Scientist: What is the target, and where does the binder sit?

Colleague: It is an Hpt domain-containing protein from Jannaschia, possibly just one domain of it. The binder, an antibody Fv, sits on a helical surface that mixes hydrophobic and acidic side chains. All structures and outcomes here come from model predictions, not experiments.

Scientist: The target sequence is: MIDTDRLAELESEIGAEDLGFIIAIYLEEADEMLARIDAGLSDEDHARALHFLRSGALNIGLRGVARASAELENSRDVSVPEETARLRTLLEESRVRLGTLLDAA

The starting antibody is: VH: EVHLQQSGPELVKPGASVKMSCKTSGYTFTNSNLHWMKQSHGKSLEWIGGIQAVFNKVTYNQKFKVRATLTVGRSSSTAYMDLRSLTSEDSAVYYCVRLSSSRGFGMDVWGAGTTVTVSS VL: DIVLTQSPGSLTVSLGQRATISCRASESVEFRGADSLHWYQQKPGQSPKLLIYRASTLDFGIPARFNGSGSGTDFALTINPVEADDVATYFCQQNRGIRSTFGGGTKLEIK

Predicted structure:
Amino acid sequence: MIDTDRLAELESEIGAEDLGFIIAIYLEEADEMLARIDAGLSDEDHARALHFLRSGALNIGLRGVARASAELENSRDVSVPEETARLRTLLEESRVRLGTLLDAA
Amino acid sequence: EVHLQQSGPELVKPGASVKMSCKTSGYTFTNSNLHWMKQSHGKSLEWIGGIQAVFNKVTYNQKFKVRATLTVGRSSSTAYMDLRSLTSEDSAVYYCVRLSSSRGFGMDVWGAGTTVTVSS
Amino acid sequence: DIVLTQSPGSLTVSLGQRATISCRASESVEFRGADSLHWYQQKPGQSPKLLIYRASTLDFGIPARFNGSGSGTDFALTINPVEADDVATYFCQQNRGIRSTFGGGTKLEIK
Repeated sequence: MIDTDRLAELESEIGAEDLGFIIAIYLEEADEMLARIDAGLSDEDHARALHFLRSGALNIGLRGVARASAELENSRDVSVPEETARLRTLLEESRVRLGTLLDAA
Repeated sequence: EVHLQQSGPELVKPGASVKMSCKTSGYTFTNSNLHWMKQSHGKSLEWIGGIQAVFNKVTYNQKFKVRATLTVGRSSSTAYMDLRSLTSEDSAVYYCVRLSSSRGFGMDVWGAGTTVTVSS
Repeated sequence: DIVLTQSPGSLTVSLGQRATISCRASESVEFRGADSLHWYQQKPGQSPKLLIYRASTLDFGIPARFNGSGSGTDFALTINPVEADDVATYFCQQNRGIRSTFGGGTKLEIK
């Protein structure tokens, strides 16, 4: 779900105080992107949205979100409500876990 | 589309305080991440600090930490900056901004600015 | 703090010509595999507007006549051809995550 080695690397580069802000900025953009997917996107913009979700998730260590986004980029055999519900669940689980990790550090 | 609406201009005396606002529309405020910038007349921009609702954190540029306080009103989707003990050097335009991770944490949304004038 | 030095402080060009604005950093702005340097346009009486991020990537809706180049410590914004709508002050910015510094600005004028 969470790549703790990736988080530790990022923390060493920007410091513990700023880590939560970097993560929060991604989470805000991810929510906006899911809202755009729900509202309807062209096939091209939908693919760009999933690519954004995957690459941002990899960068900050959200392994579960990254895997789900990659799967959806390769095959979108599910409905848009199912797709966004899956990604929202993973984002929420990741947010809770990250809040715990950031407080424990 | 995200919009940042800032409060109107302020004319104040040295030593006073000012509280300015930045109202967010176009996305859920519970995930808001807003930062504040200072631009002195005809000069460059300085980062003051940021507030984010996801993990309930506030951070400041050390230069501003003693005199600036960042808060949010969740029910009104409004962020606030309170500046205290103002001097003529605080006369500036103050912007609220949003950073974008997809744009390398560049500042993709700017409010129109709040002009603060400190004079005797 | 990383200091960004822009040159020239002001620039006057004719319509249709090329304008080039330099931004030099006191140390490398490379961060996590990319040059973390951005360009903004501020027209008179307006707030800044993001033009280019990560040195060379145009933001959505920005005309292709704007171009960003450079790496490490030396960067440039090129406008070609310059149009009347380009009268503005241009700023470079570097950041390490949420913390940033800005260049002093370059004012572009049309003669």

Numbering runs sequentially along each chain. H: and L: mark the heavy and light chains, and unprefixed residues are the target's.

In CDR-H3, H:Ser101 lies against Tyr26 and hydrogen-bonds to Glu29 through both backbone and side chain. Is the predicted effect of H:S101L on affinity enhancing, neutral or detrimental?

Colleague: Detrimental. Leucine keeps the Tyr26 contact and the backbone bond but has no hydroxyl for Glu29. That loss may contribute, though it need not be the whole cause.

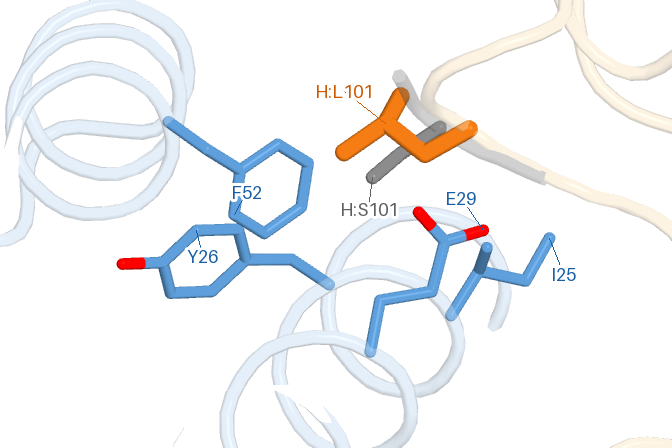
H:S101L beside Ile25, Tyr26, Glu29 and Phe52, with the old side chain gray, the new one orange and target residues blue. Throughout, dashed lines are the polar contacts of just the one model drawn; the text counts only contacts that most of the models share.

Scientist: H:Asn31, in CDR-H1, only grazes Glu28. Is H:N31R predicted to be deleterious to binding?

Colleague: Yes, deleterious. Arginine forms salt bridges with Asp31 and Glu92, but CDR-H2 loses contacts with Gly20 and Phe21 and a hydrogen bond to Glu17. The new charge pairs apparently do not repay that disruption.

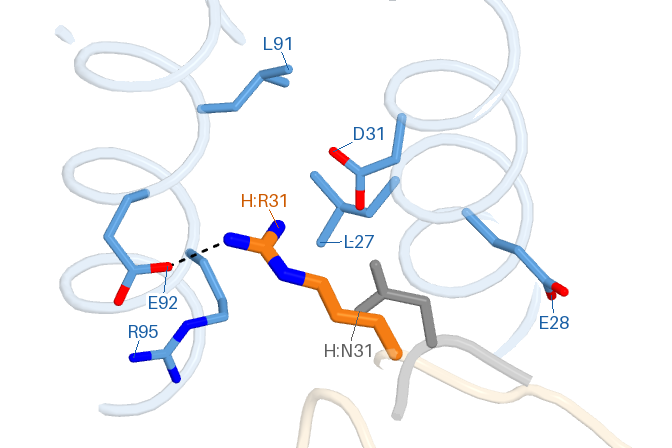
H:N31R with Glu28, Asp31 and Glu92.

Scientist: L:Phe31, in CDR-L1, rests on Glu13 and Ile14. What net effect is expected from L:F31L?

Colleague: A large net loss in predicted binding. Leucine hardly reaches Ile14 and leaves Glu13. The broad aromatic ring probably covers this patch in a way leucine cannot.

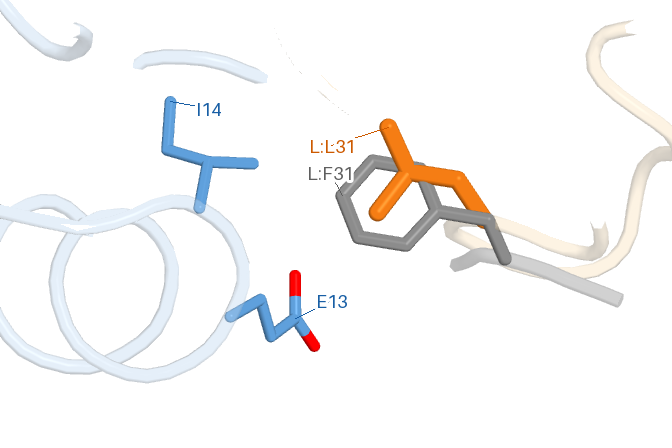
L:F31L with Glu13 and Ile14.

Scientist: H:Gln52, in CDR-H2, nestles against Phe21 and Ala24. How would you classify the modelled effect of H:Q52R?

Colleague: Strongly detrimental. Arginine retains only Phe21, and nearby H:Phe55 and H:Lys57 also lose contacts. A long, charged side chain seems ill suited to this nonpolar spot.

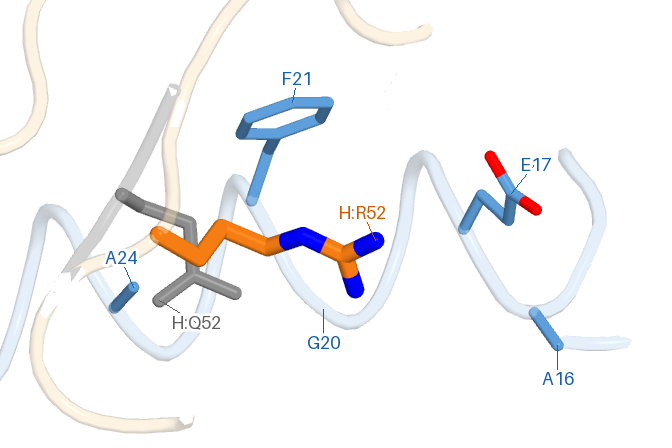
H:Q52R with Gly20, Phe21 and Ala24.

Scientist: H:Phe105, in CDR-H3, leans on Ile22 and Ile25. Is H:F105Y expected to harm binding?

Colleague: No, it is predicted to be advantageous, and this design becomes the current lead. The ring keeps both isoleucines, while its hydroxyl hydrogen-bonds to the Ile22 backbone. The likely benefit is a polar anchor added without sacrificing packing.

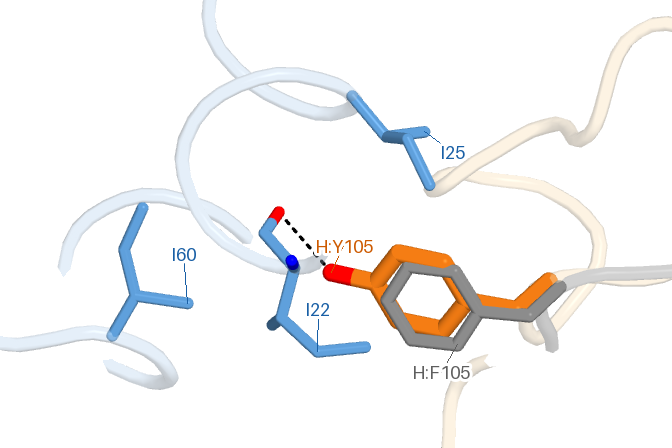
H:F105Y with Ile22, Ile25 and Ile60.

Scientist: In that lead, H:Asn33 of CDR-H1 touches Ala24, Ile25 and Glu28, hydrogen-bonding to Glu28 and the Ala24 backbone. What is the net effect of H:N33I?

Colleague: A large predicted loss in binding. Isoleucine contacts Phe21 and Ala24, but the hydrogen bonds vanish, the antibody shifts, and H:Arg98 loses its salt bridge to Glu32. The small amide probably helps hold the whole interface in register.

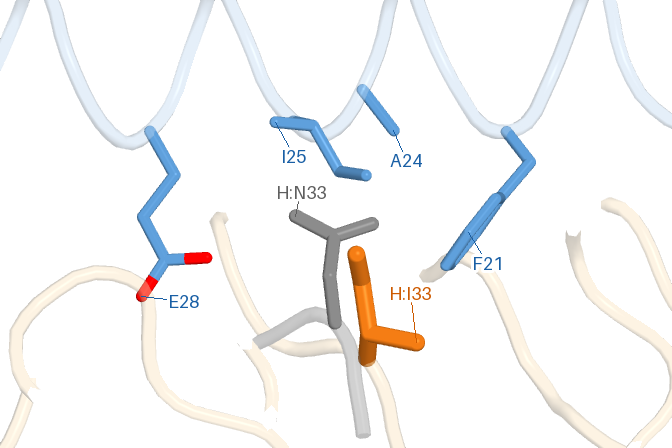
H:N33I with Phe21, Ala24, Ile25 and Glu28.

Scientist: H:Phe55, in CDR-H2, sits among Gly20, Ile23, Ala24, Leu98, Gly99 and Leu102. Is H:F55W predicted to be enhancing, neutral or detrimental?

Colleague: Enhancing, so it joins the current lead. Tryptophan gives up Ala24 but reaches Leu27 and Arg95, and hydrogen-bonds to the Arg95 backbone. The target's glycines plausibly leave room for the larger ring, whose NH supplies a donor that phenylalanine lacks.

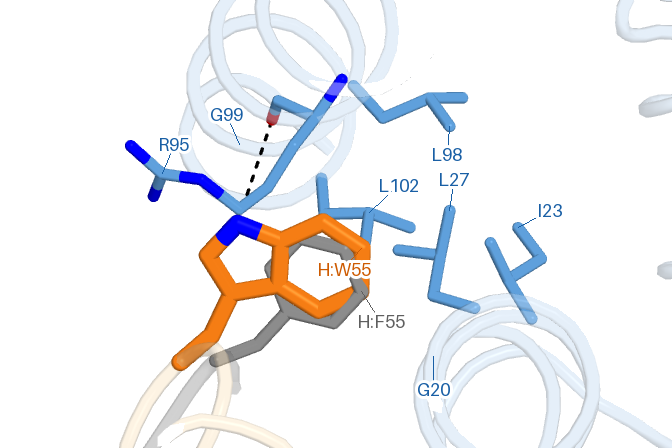
H:F55W with Gly20, Ile23, Leu27, Arg95, Leu98, Gly99 and Leu102.

Scientist: Further along that loop, H:Thr59 contacts Phe21 and hydrogen-bonds to Glu17. Is H:T59N deleterious in the predictions?

Colleague: Yes, severely. Asparagine stays on Phe21 but bonds to Asp18 instead of Glu17. The acidic partners seem not to be interchangeable, perhaps because threonine's branched shape lets it pack against Glu17 while bonding to it.

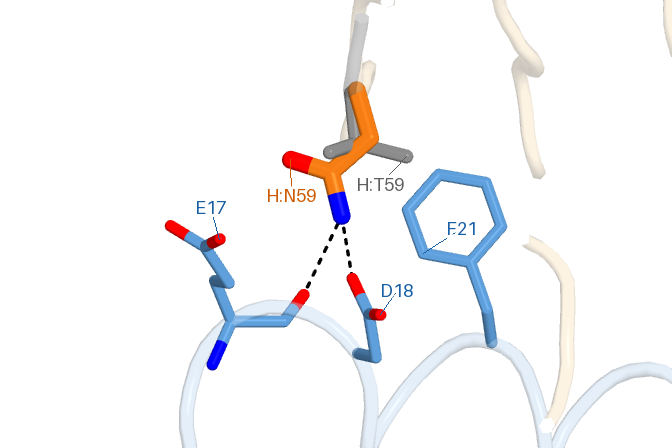
H:T59N with Glu17, Asp18 and Phe21.

Scientist: The next design combines H:S101A, L:R32L and L:N95S. H:Ser101 now touches Ile25 and Tyr26, with a backbone bond to Glu29. L:Arg32, in CDR-L1, contacts Leu10, pairs with Glu13 and hydrogen-bonds to Asn59, but lies near the like-charged Arg6. L:Asn95, in CDR-L3, has no stable target contact. What is the net effect?

Colleague: A net gain in predicted binding, and all three mutations enter the current lead. H:Ala101 keeps the backbone bond and rests on Tyr26 and Phe52. L:Leu32 lies against Asn59, L:Ser95 still makes no lasting contact, and L:Arg96 takes over the Glu13 salt bridge. Relieving repulsion from Arg6 may help, but this design alone cannot apportion credit.

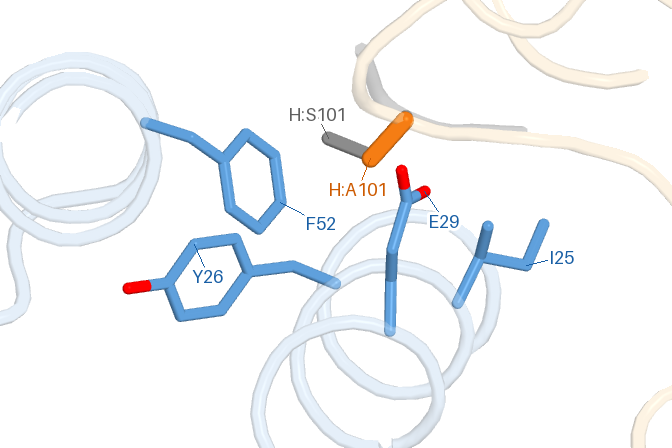
H:S101A with Ile25, Tyr26, Glu29 and Phe52.

Scientist: Now take H:K57N, H:Y105V and L:G97V together. H:Lys57 lies on Phe21, H:Tyr105 covers Ile22 and Ile25 while bonding to the Ile22 backbone, and L:Gly97 just brushes Ile14 and Ile22. How is their effect on affinity classified?

Colleague: Strongly detrimental, as modelled. H:Asn57 scarcely meets Phe21, H:Val105 keeps only its packing against Ile22, and L:Val97 grazes Asp18. Losing the tyrosine is a plausible cause, but any of the mutations could contribute.

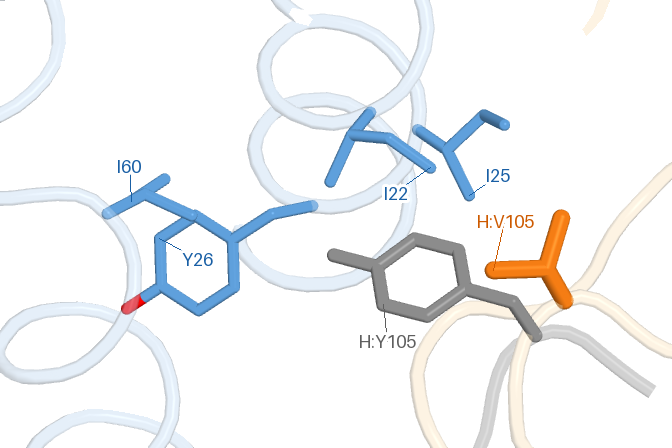
H:Y105V with Ile22, Ile25 and Tyr26.

Scientist: Back in CDR-H1, H:Asn31 now rests on Glu28. Is H:N31Q predicted to weaken binding?

Colleague: No, it is about neutral and is not kept. Glutamine trades that contact for a hydrogen bond to the target's Asp31. As with arginine, reaching Asp31 brings no advantage, though the uncharged amide seems less disruptive.

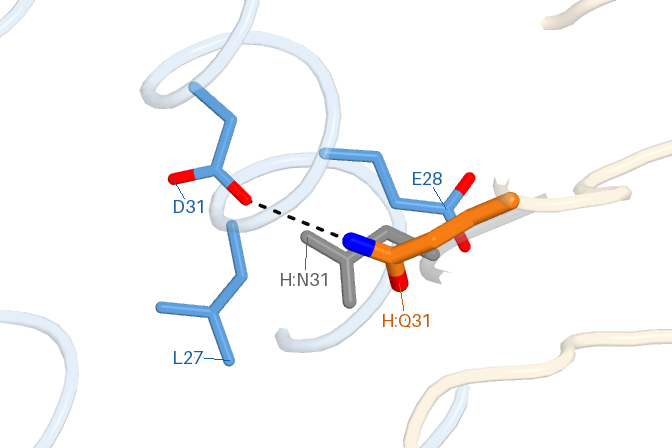
H:N31Q with Leu27, Glu28 and Asp31.

Scientist: L:Leu32 touches Asn59. What is the net effect of restoring arginine with L:L32R?

Colleague: A net loss in expected binding. Arginine forms salt bridges with Glu9 and Glu13, but it approaches Arg6 again, and L:Arg96 loses Glu13. Repulsion and competition for that glutamate may outweigh the gains. This reversal isolates the position, supporting leucine as a contributor to the earlier improvement.

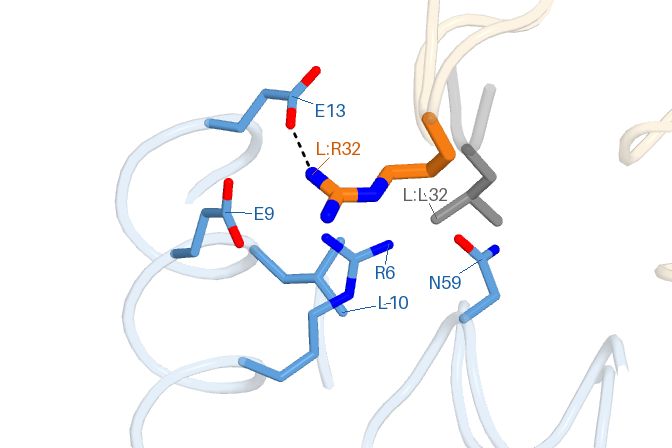
L:L32R with Arg6, Glu9, Leu10, Glu13 and Asn59.

Scientist: L:Arg96, in CDR-L3, holds that salt bridge to Glu13. Is L:R96H computed to be enhancing, neutral or detrimental?

Colleague: Neutral, so arginine stays. Histidine packs against Glu13 and hydrogen-bonds to it, which suggests that a polar partner can serve without a full positive charge.

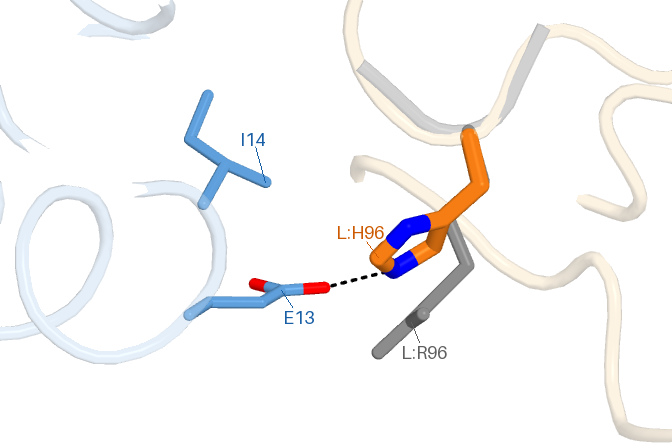
L:R96H with Glu13 and Ile14.

Scientist: H:Val54, in CDR-H2, contacts Ala24 and Arg95. Is H:V54L deleterious?

Colleague: No, predicted binding is about the same, and valine remains. Leucine meets the same residues, while H:Trp55 slips off Leu27. The extra carbon appears to find nothing useful.

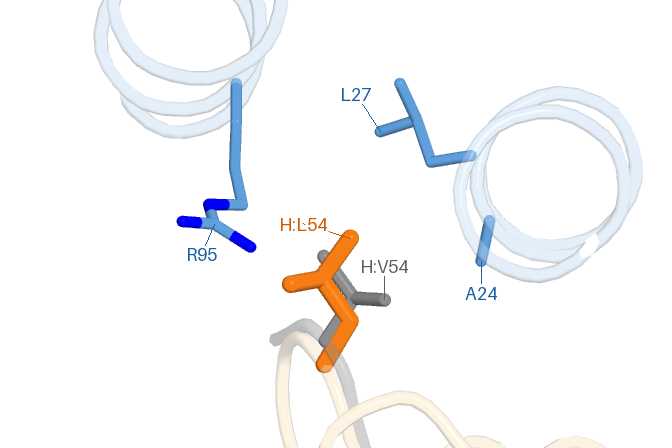
H:V54L with Ala24, Leu27 and Arg95.

Scientist: H:Ala101 touches Tyr26 and Phe52, with its backbone bonded to Glu29. What does altering the current lead with H:A101Y do overall?

Colleague: It has essentially no net effect on predicted binding, so alanine stays. Tyrosine adds Ile25, Gly56 and a hydrogen bond to Asn59, but L:Leu32 loses Asn59 and L:Ile98 loses Ile22, perhaps cancelling the benefit. Since alanine and tyrosine both serve here, neither bulk nor the missing serine hydroxyl fully explains leucine's earlier result.

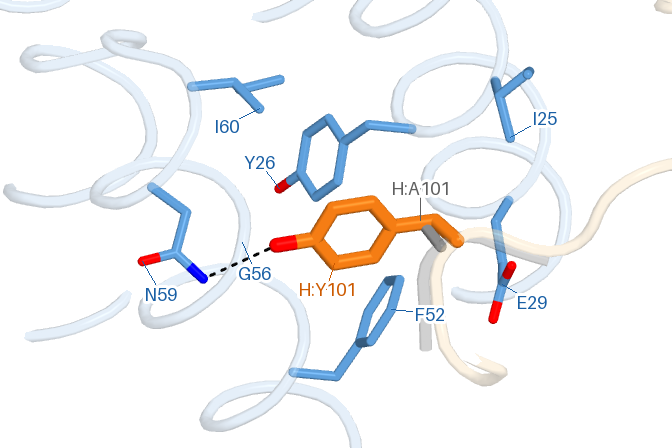
H:A101Y with Ile25, Tyr26, Glu29, Phe52, Gly56 and Asn59.

Scientist: Its neighbor H:Ser102 lies on Phe52 and bonds to Glu29 through backbone and side chain. Where does H:S102R fall for predicted affinity?

Colleague: Neutral, and it is not carried forward. Arginine keeps Phe52 and the backbone bond but forms no salt bridge with Glu29. The side-chain bond therefore looks dispensable.

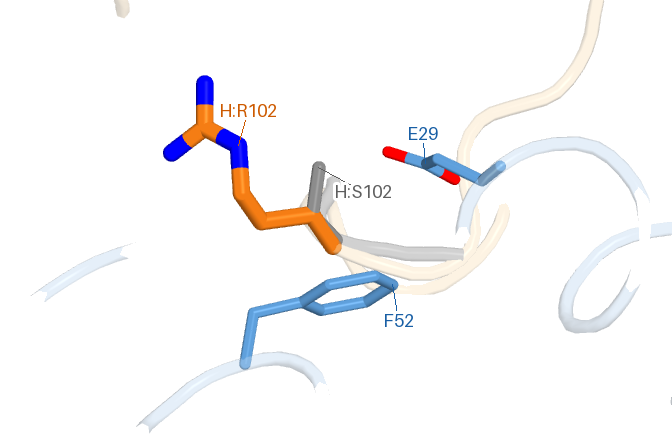
H:S102R with Glu29 and Phe52.

Scientist: H:Val58, in CDR-H2, makes only glancing contact with Glu17 and Phe21. Is H:V58I expected to hurt binding?

Colleague: No, it is predicted to be neutral, leaving the lead unchanged. Isoleucine remains just as peripheral, so its added bulk probably has little to act on.

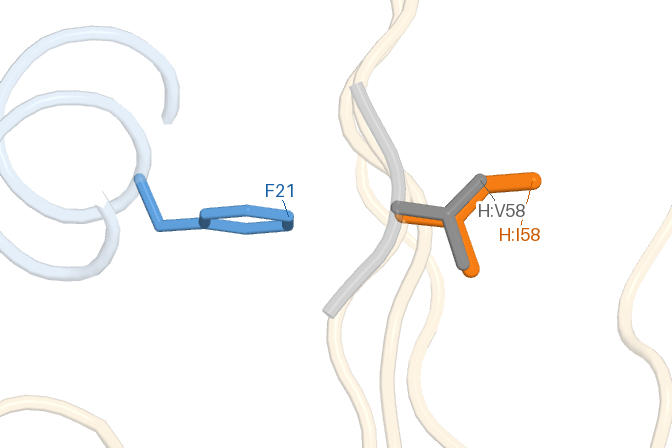
H:V58I with Phe21.

Scientist: L:Phe31 now spans Glu13, Ile14 and Ile22. What is the net effect of L:F31V?

Colleague: A net loss in modelled binding. Valine holds only Ile14, and L:Arg96 loses its Glu13 salt bridge, although new backbone hydrogen bonds appear nearby. Like leucine, valine seems unable to replace the ring's coverage.

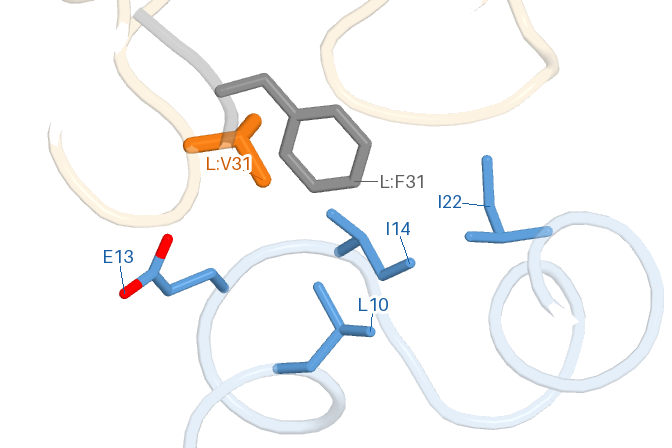
L:F31V with Glu13, Ile14 and Ile22.

Scientist: Which design is best overall?

Colleague: The one carrying H:F55W, H:S101A, H:F105Y, L:R32L and L:N95S. It is predicted to bind far better than the start, with a confidently modelled interface.

Its sequence is: VH: EVHLQQSGPELVKPGASVKMSCKTSGYTFTNSNLHWMKQSHGKSLEWIGGIQAVWNKVTYNQKFKVRATLTVGRSSSTAYMDLRSLTSEDSAVYYCVRLSASRGYGMDVWGAGTTVTVSS VL: DIVLTQSPGSLTVSLGQRATISCRASESVEFLGADSLHWYQQKPGQSPKLLIYRASTLDFGIPARFNGSGSGTDFALTINPVEADDVATYFCQQSRGIRSTFGGGTKLEIK

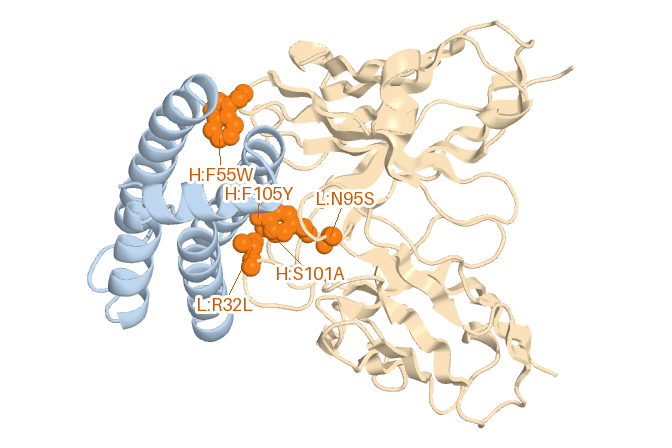
The final complex, with the target pale blue, the binder pale orange and side chains that differ from the start shown as orange spheres.

Scientist: So what does this target want from a binder?

Colleague: The predictions favor aromatic rings on its hydrophobic patches: H:Trp55 between Ile23 and Leu102, H:Tyr105 over Ile22 and Ile25, and L:Phe31 over Ile14. The tryptophan and tyrosine also bond to the target's backbone. Uncharged polar residues are favored around them, with H:Asn33 at Ala24 and Glu28, H:Thr59 at Glu17, and H:Gln52 against Phe21. CDR-H3 holds Glu29 through backbone bonds that survive several side-chain changes, and either arginine or histidine at L:96 can partner Glu13.

The predictions argue against shrinking L:Phe31, making H:Asn33 hydrophobic, or placing asparagine at H:59 or leucine at H:101. They also discourage adding arginine simply because the surface is acidic. It fares worse at H:31, at H:52 and at L:32, where leucine is preferred near Arg6.